Editing an antibody Fv against a DUF1330 protein

The target is a DUF1330 domain-containing protein from the Bacteroidota/Chlorobiota group: MKNYIITQFIFLNEGKEEDFLQYEEAVLPLLKNHNGLLRWRIRPDKENIIHPAGDEQPFEIHIVYFDSKDDFLAYKNDPERLKHTGLAESAVKKIILIESEGTNRNEK

The starting binder, numbered sequentially along each of its VH and VL chains: VH: QVQLQQSGGGSVKPGGSLKLSCSASGFTVKNAYVSWVRQTPEKRLEWVASMIGKPVEFYPDTVKGRFTISRDTVKNIVYLQMSSLRSEDTAMYYCVRNLEDYSYWGQGTTVTVSS VL: DVLLTQTPLSLPVSLGEQASISCRSSQSLLDYFGFTYLEWYLQKPGQSPKLLIYKVSNRASGVPDRFSGSGSGTDFTLKISRVEAEDLGIYYCFQGRGLPFTFGGGTKLEIK

Backbone model:
Amino acid sequence: MKNYIITQFIFLNEGKEEDFLQYEEAVLPLLKNHNGLLRWRIRPDKENIIHPAGDEQPFEIHIVYFDSKDDFLAYKNDPERLKHTGLAESAVKKIILIESEGTNRNEK
Amino acid sequence: QVQLQQSGGGSVKPGGSLKLSCSASGFTVKNAYVSWVRQTPEKRLEWVASMIGKPVEFYPDTVKGRFTISRDTVKNIVYLQMSSLRSEDTAMYYCVRNLEDYSYWGQGTTVTVSS
Amino acid sequence: DVLLTQTPLSLPVSLGEQASISCRSSQSLLDYFGFTYLEWYLQKPGQSPKLLIYKVSNRASGVPDRFSGSGSGTDFTLKISRVEAEDLGIYYCFQGRGLPFTFGGGTKLEIK
Repeated sequence: MKNYIITQFIFLNEGKEEDFLQYEEAVLPLLKNHNGLLRWRIRPDKENIIHPAGDEQPFEIHIVYFDSKDDFLAYKNDPERLKHTGLAESAVKKIILIESEGTNRNEK
Repeated sequence: QVQLQQSGGGSVKPGGSLKLSCSASGFTVKNAYVSWVRQTPEKRLEWVASMIGKPVEFYPDTVKGRFTISRDTVKNIVYLQMSSLRSEDTAMYYCVRNLEDYSYWGQGTTVTVSS
Repeated sequence: DVLLTQTPLSLPVSLGEQASISCRSSQSLLDYFGFTYLEWYLQKPGQSPKLLIYKVSNRASGVPDRFSGSGSGTDFTLKISRVEAEDLGIYYCFQGRGLPFTFGGGTKLEIK
């Protein structure tokens, strides 16, 4: 069972969908090198978002599992991933982030 | 408790080499994210090396090719091997264990590079 | 490279007064994961740097609640609501979003 889980609601700047998909193509395959797993990648239809009301709709929702927080840090700081930061910065308007972790009883 | 006990360091002529050690307790260095940060005599902080995972090592251009971070997972020690040292490498060197929500810094090891 | 510019370089304050330190980044520090990788450190005289604030506004363990961080994008602020003698030293901001990882030039907090 994975010990560290990241859930992201990803909102894009208008017209930046192609740039974001290019970013994902470059960086998501790197997850497996760091004990990471993209468990869910969801592209919701507008009409299927019931709450909250308003005009904001996530472009994608990701649920990513890592074996440990150190594995997440390894992915985050991977130089191959960091090459593409400019594409994400340009495309992403905001992210709502939820982090969850399993408690490991062999920690002090 | 996490503790980082540093050793090594000293004075060396330009072009020389030194190996710094950082003995870790309270966590295992295998797969751990550990960095080296130096503080110049002007009190500026500079990141100089990181290692994490299996292993991924990374460095700023100022030290790439001259500095190597490594580890001994049996002795639980992280090393910084420095070669081709220059006067601008003179600094206090810290090993750092950082997990975003907390960090542990060693006590520092002075490296002086002078003629 | 991401340049972090701290202001002021020296900040004299009276004990009990509020202090405010600015850090400006040359690029946005928001990452794909939705974290903003901006940290604040305090180095007291004769000591190693100590983490105060991570991810803009979260206090590290053991840090008093008189310290608060705020900001977004490229502009960040550390506030100390009531300065105590133990708060003296050099404050650094740090970005971990992009290589090379960089620190600000430091702000020396001192009693006037």

All structures and binding outcomes here come from computation rather than measurement.

1. Is VH F58L likely to harm binding? No, it is likely beneficial. The starting design has no reliable placement on the target, whereas VH Leu58, in CDR-H2, rests against target Asn77 and Pro79. A branched aliphatic chain may fit this spot better than a bulky ring. This variant becomes the parent.

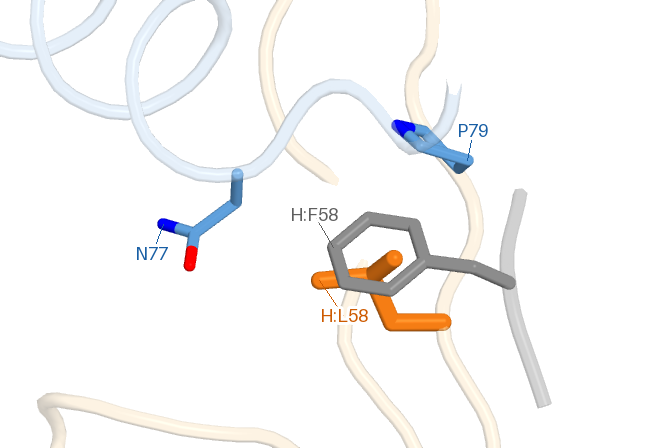
VH F58L beside target Asn77 and Pro79, with the old side chain gray, the new one orange and target residues blue. Only one of the repeated predictions is pictured each time, with dashes for its possible hydrogen bonds; a bond that most other predictions lack is treated as absent in the text.

2. Should VH L58V with VL F101P leave binding intact, or change it? Predicted binding stays about the same. The shorter VH Val58 keeps target Pro79 but loses Asn77, and VL Pro101 gives up a faint touch on Asn77. Other CDR-H2 contacts disappear while CDR-H3 gains some at target Lys69 and Leu73, perhaps in compensation. The parent stays.

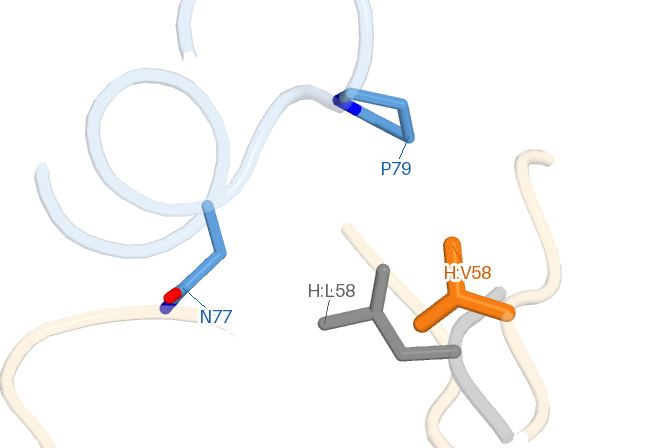
VH L58V beside target Asn77 and Pro79.

3. Would dropping VL F101W mean missing a better binder? No, predicted binding declines sharply. VL Phe101, in CDR-L3, only grazes target Asn77, and with tryptophan the binder cannot be placed reliably. The larger ring may be hard to accommodate in this parent, so the edit is set aside.

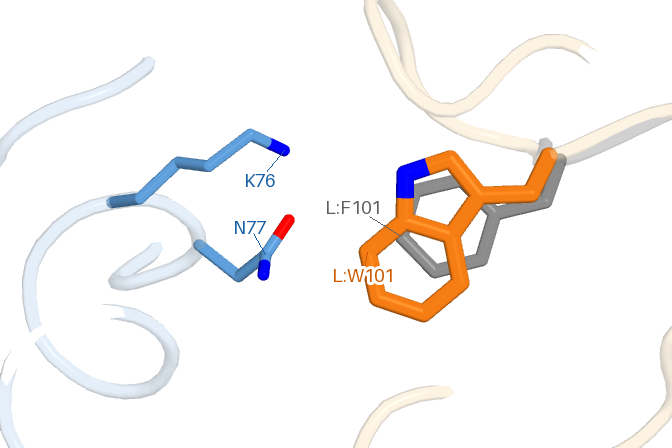
VL F101W laid onto the parent's pose, with target Lys76 and Asn77.

4. Is VH I52Y with VL F33Y, R97Y and L99M bad news for binding? Yes, modelled binding suffers greatly, and no convincing complex forms. In the parent, VH Ile52 lies against target Leu73, Ala74 and Asn77, and VL Phe33 against target Phe72, Tyr75, Lys76 and Arg81. VL Arg97 forms a salt bridge with target Glu89, and VL Leu99 meets target Leu82. Added bulk or lost charge could be responsible, and all four edits are discarded.

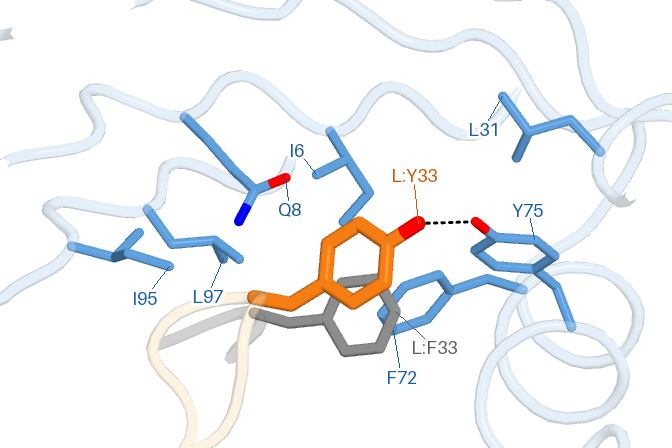
VL F33Y among target residues including Ile6, Phe72, Tyr75 and Leu97.

5. Should the VH Y33F variant bind worse than the parent? Yes, it is predicted to, and its placement becomes uncertain. VH Tyr33, in CDR-H1, leans on target Leu73 and makes a backbone hydrogen bond to target Asp70. Neither obviously needs the hydroxyl, so the contacts do not explain the decline. The parent is kept.

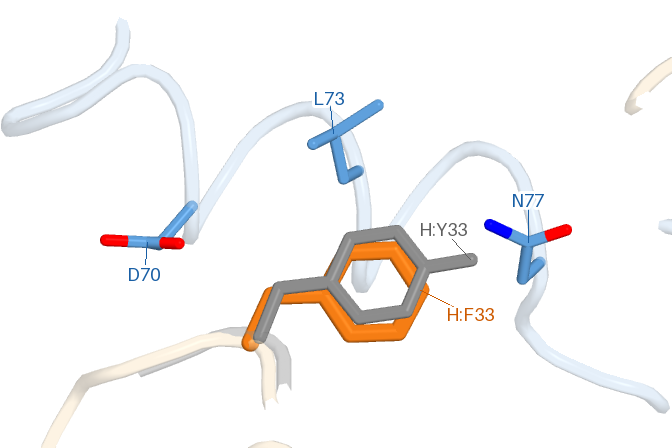
VH Y33F laid onto the parent's pose, with target Asp70, Leu73 and Asn77.

6. Could VL R97L cost the binder some of its grip? Yes, the predicted grip loosens greatly, leaving no dependable binding mode. Leucine cannot replace the salt bridge from VL Arg97 to target Glu89, which suggests that this charge pair helps anchor the parent. Arginine stays.

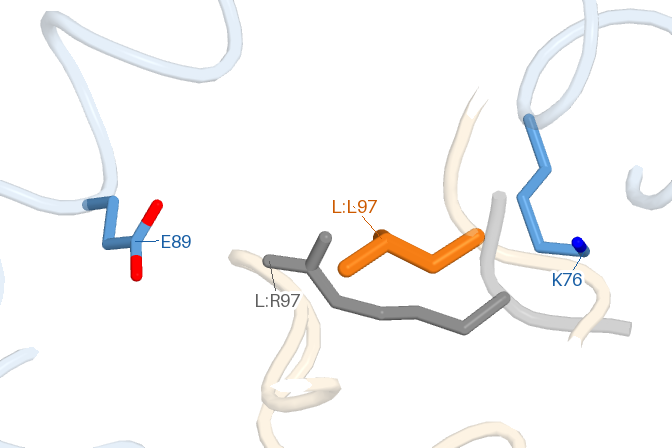
VL R97L with target Lys76 and Glu89.

7. Are VL F35S and Y37F together likely to harm binding? Yes, they are likely harmful, and the complex becomes ill defined. In the parent's CDR-L1, VL Phe35 covers target Ile6, Phe72, Leu97 and Glu99, while VL Tyr37 lies along target Lys76. Serine probably leaves a largely hydrophobic patch uncovered, though either edit could contribute. Neither is kept.

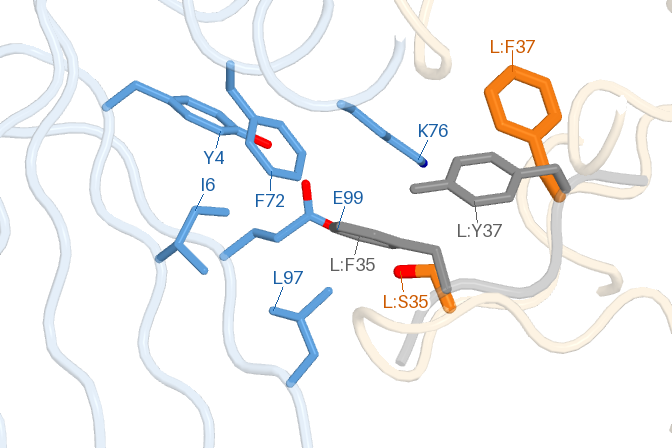
VL F35S and Y37F near target Ile6, Phe72, Lys76 and Leu97.

8. Should we expect VL R97G to preserve binding, or change it? Expect a large change for the worse, with no settled position on the target. Glycine adds flexibility and, like leucine, removes the bridge to target Glu89. Lost charge is the simplest inference covering both, and the parent stands.

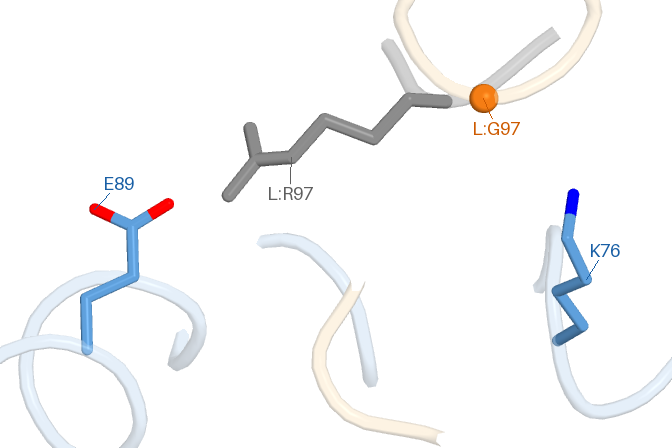
VL R97G with target Lys76 and Glu89.

9. Would leaving out VH P55R mean missing a better binder? Yes, it is predicted to bind better. VH Pro55 has no lasting target contact, whereas arginine reaches target Asn33. That longer reach may outweigh the loss of a hydrogen bond from VH Lys54 to target Asn35. This is the new parent.

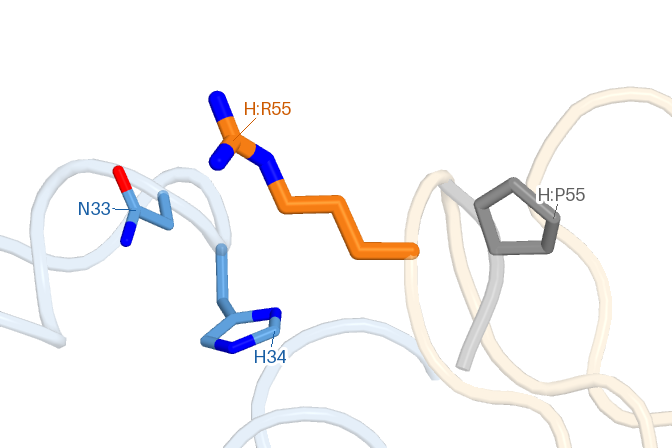
VH P55R beside target Asn33 and His34.

10. Are VH N31S and R55P with VL R97K and L99I bad news for binding? No, the prediction is neutral. VL Lys97 preserves the bridge to target Glu89, consistent with charge mattering there, and VH Ser31 skims target Asp70 as asparagine does. VH Pro55 loses target Asn33, VH Leu58 loses target Pro79, and VL Ile99 has a lighter hold on target Leu82. The contacts do not show what offsets these losses. The parent is unchanged.

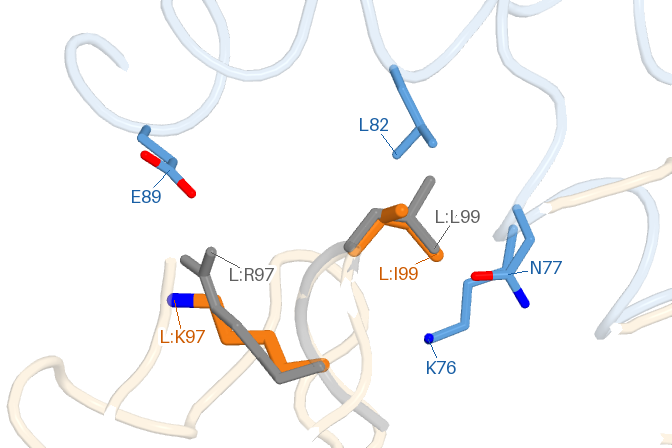
VL R97K and L99I with target Lys76, Asn77, Leu82 and Glu89.

11. Should VH Y33F with VL Y37E bind worse than the parent? No, it is predicted to bind far better. VL Glu37 turns simple packing against target Lys76 into a salt bridge, and VL Asp31 now pairs with that lysine too. VH Phe33 keeps tyrosine's contacts with target Asp70 and Leu73. Since VH Y33F alone hurts in trial 5, the charge pairing is the likelier cause, although VL Y37E is not tested alone. Both edits carry forward.

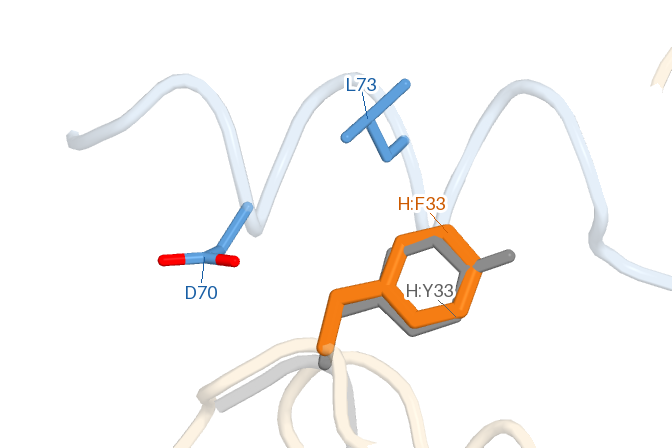
VH Y33F beside target Asp70 and Leu73.

12. Could VH R55G and L99F with VL F33L and L99E cost some grip? Yes, the computed grip is far looser. Leucine at VL 33 keeps target Lys76 but loses Phe72, Tyr75 and Arg81, and the bridge from VL Glu37 to that lysine breaks. VH Gly55 gives up target Asn33 and His34, while position 99 in each binder chain has little contact to lose. The missing ring and bridge are plausible causes, but no edit is isolated and none is kept.

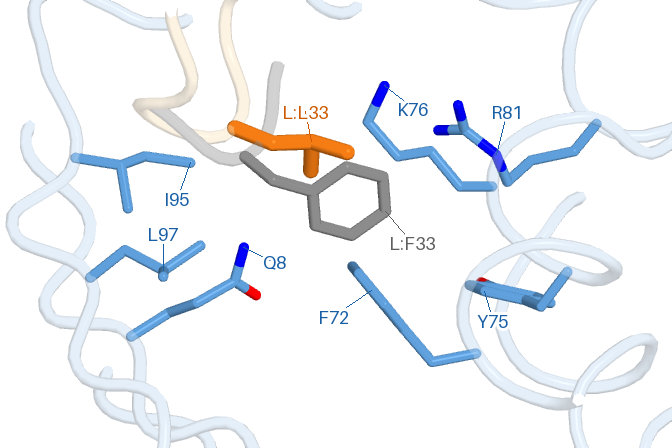
VL F33L among target residues including Phe72, Tyr75, Lys76 and Arg81.

13. Are VH N31S, R55P and L58F with VL E37Y likely to harm binding? Yes, likely severely, and no trustworthy complex emerges. VH Asn31 is only a marginal contact, but the other edits undo adopted changes. They remove side chains that engage target Asn33 and His34, Asn77 and Pro79, and Lys76, respectively, which together probably explains the fall. The parent remains.

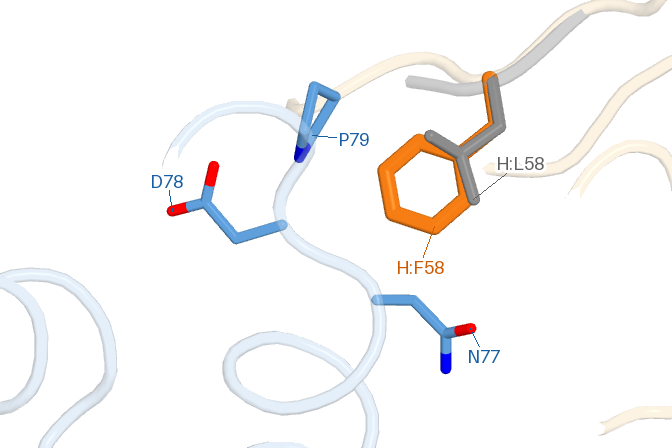
VH L58F laid onto the parent's pose, with target Asn77, Asp78 and Pro79.

14. Should VH V56T and E57I with VL R97K and F101W leave binding intact, or change it? They change predicted binding for the better. VH Thr56 retains valine's contact with target Ala74, adds a hydrogen bond to its backbone and trades Asp78 for Asn77. VH Ile57 newly brushes target Pro79, while VL Lys97 keeps only a faint contact with target Glu89. VL Trp101 now settles against target Asn77, so its poor showing in trial 3 seems to depend on context. All four edits enter the parent, with no single one credited.

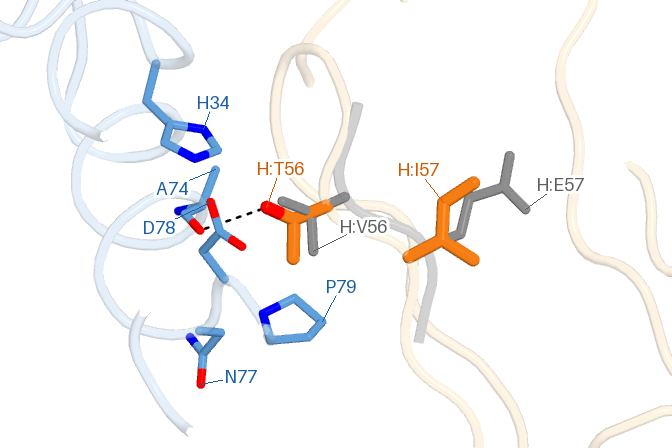
VH V56T and E57I near target Ala74, Asn77, Asp78 and Pro79.

15. Could VH A32L with VL Y32F weaken the binder's grip? Yes, the modelled grip loosens. VH Leu32 grazes target Asp70 just as alanine does, and VL Phe32 retains target Tyr23, Ala88, Val92 and Ile95. Neighbouring VL Phe33 loses target Leu97, suggesting a small shift, but the contacts explain little else. Neither edit is adopted.

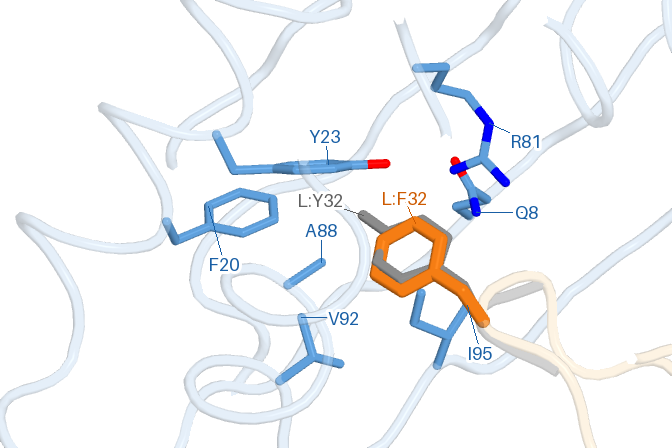
VL Y32F among target residues including Tyr23, Ala88, Val92 and Ile95.

The best design comes from trial 14 and is predicted to bind far better than the start. It carries VH Y33F, P55R, V56T, E57I and F58L, and VL Y37E, R97K and F101W: VH: QVQLQQSGGGSVKPGGSLKLSCSASGFTVKNAFVSWVRQTPEKRLEWVASMIGKRTILYPDTVKGRFTISRDTVKNIVYLQMSSLRSEDTAMYYCVRNLEDYSYWGQGTTVTVSS VL: DVLLTQTPLSLPVSLGEQASISCRSSQSLLDYFGFTELEWYLQKPGQSPKLLIYKVSNRASGVPDRFSGSGSGTDFTLKISRVEAEDLGIYYCFQGKGLPWTFGGGTKLEIK

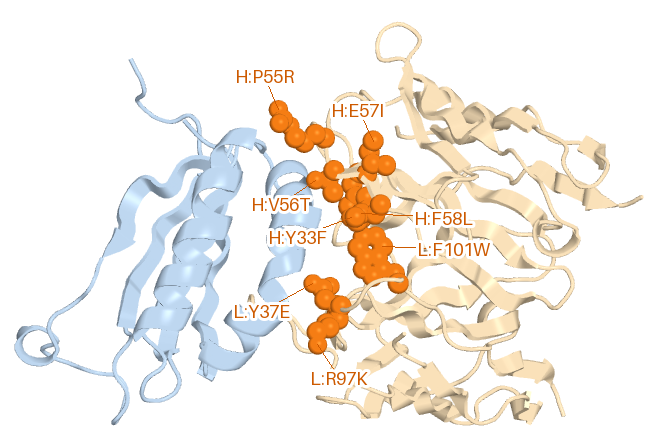
The final complex, with the target pale blue, the binder pale orange and side chains that differ from the start as orange spheres.

The predictions favor a binder that matches the charges along the target helix from Lys69 to Asn77. Acidic VL Asp31 and Glu37 pair with target Lys76, VH Glu100 with target Lys69, and VH Arg97 with target Asp70. Aromatic rings at VL 32, 33 and 35 cover the hydrophobic surface around target Phe72, Ile95 and Leu97. VH Phe33 and Ile52 supply nonpolar cover for target Leu73, and VH Thr56 offers a hydrogen bond to target Ala74. An aliphatic residue suits VH 58, arginine suits VH 55, and a positive charge is favored at VL 97, near target Glu89.

They disfavor uncharged residues at VL 97, phenylalanine at VH 58, and combinations that strip the rings from VL 33 or 35. VH Phe33 and VL Trp101 call for caution, since each lowers predicted binding alone and appears in a better design only alongside other edits.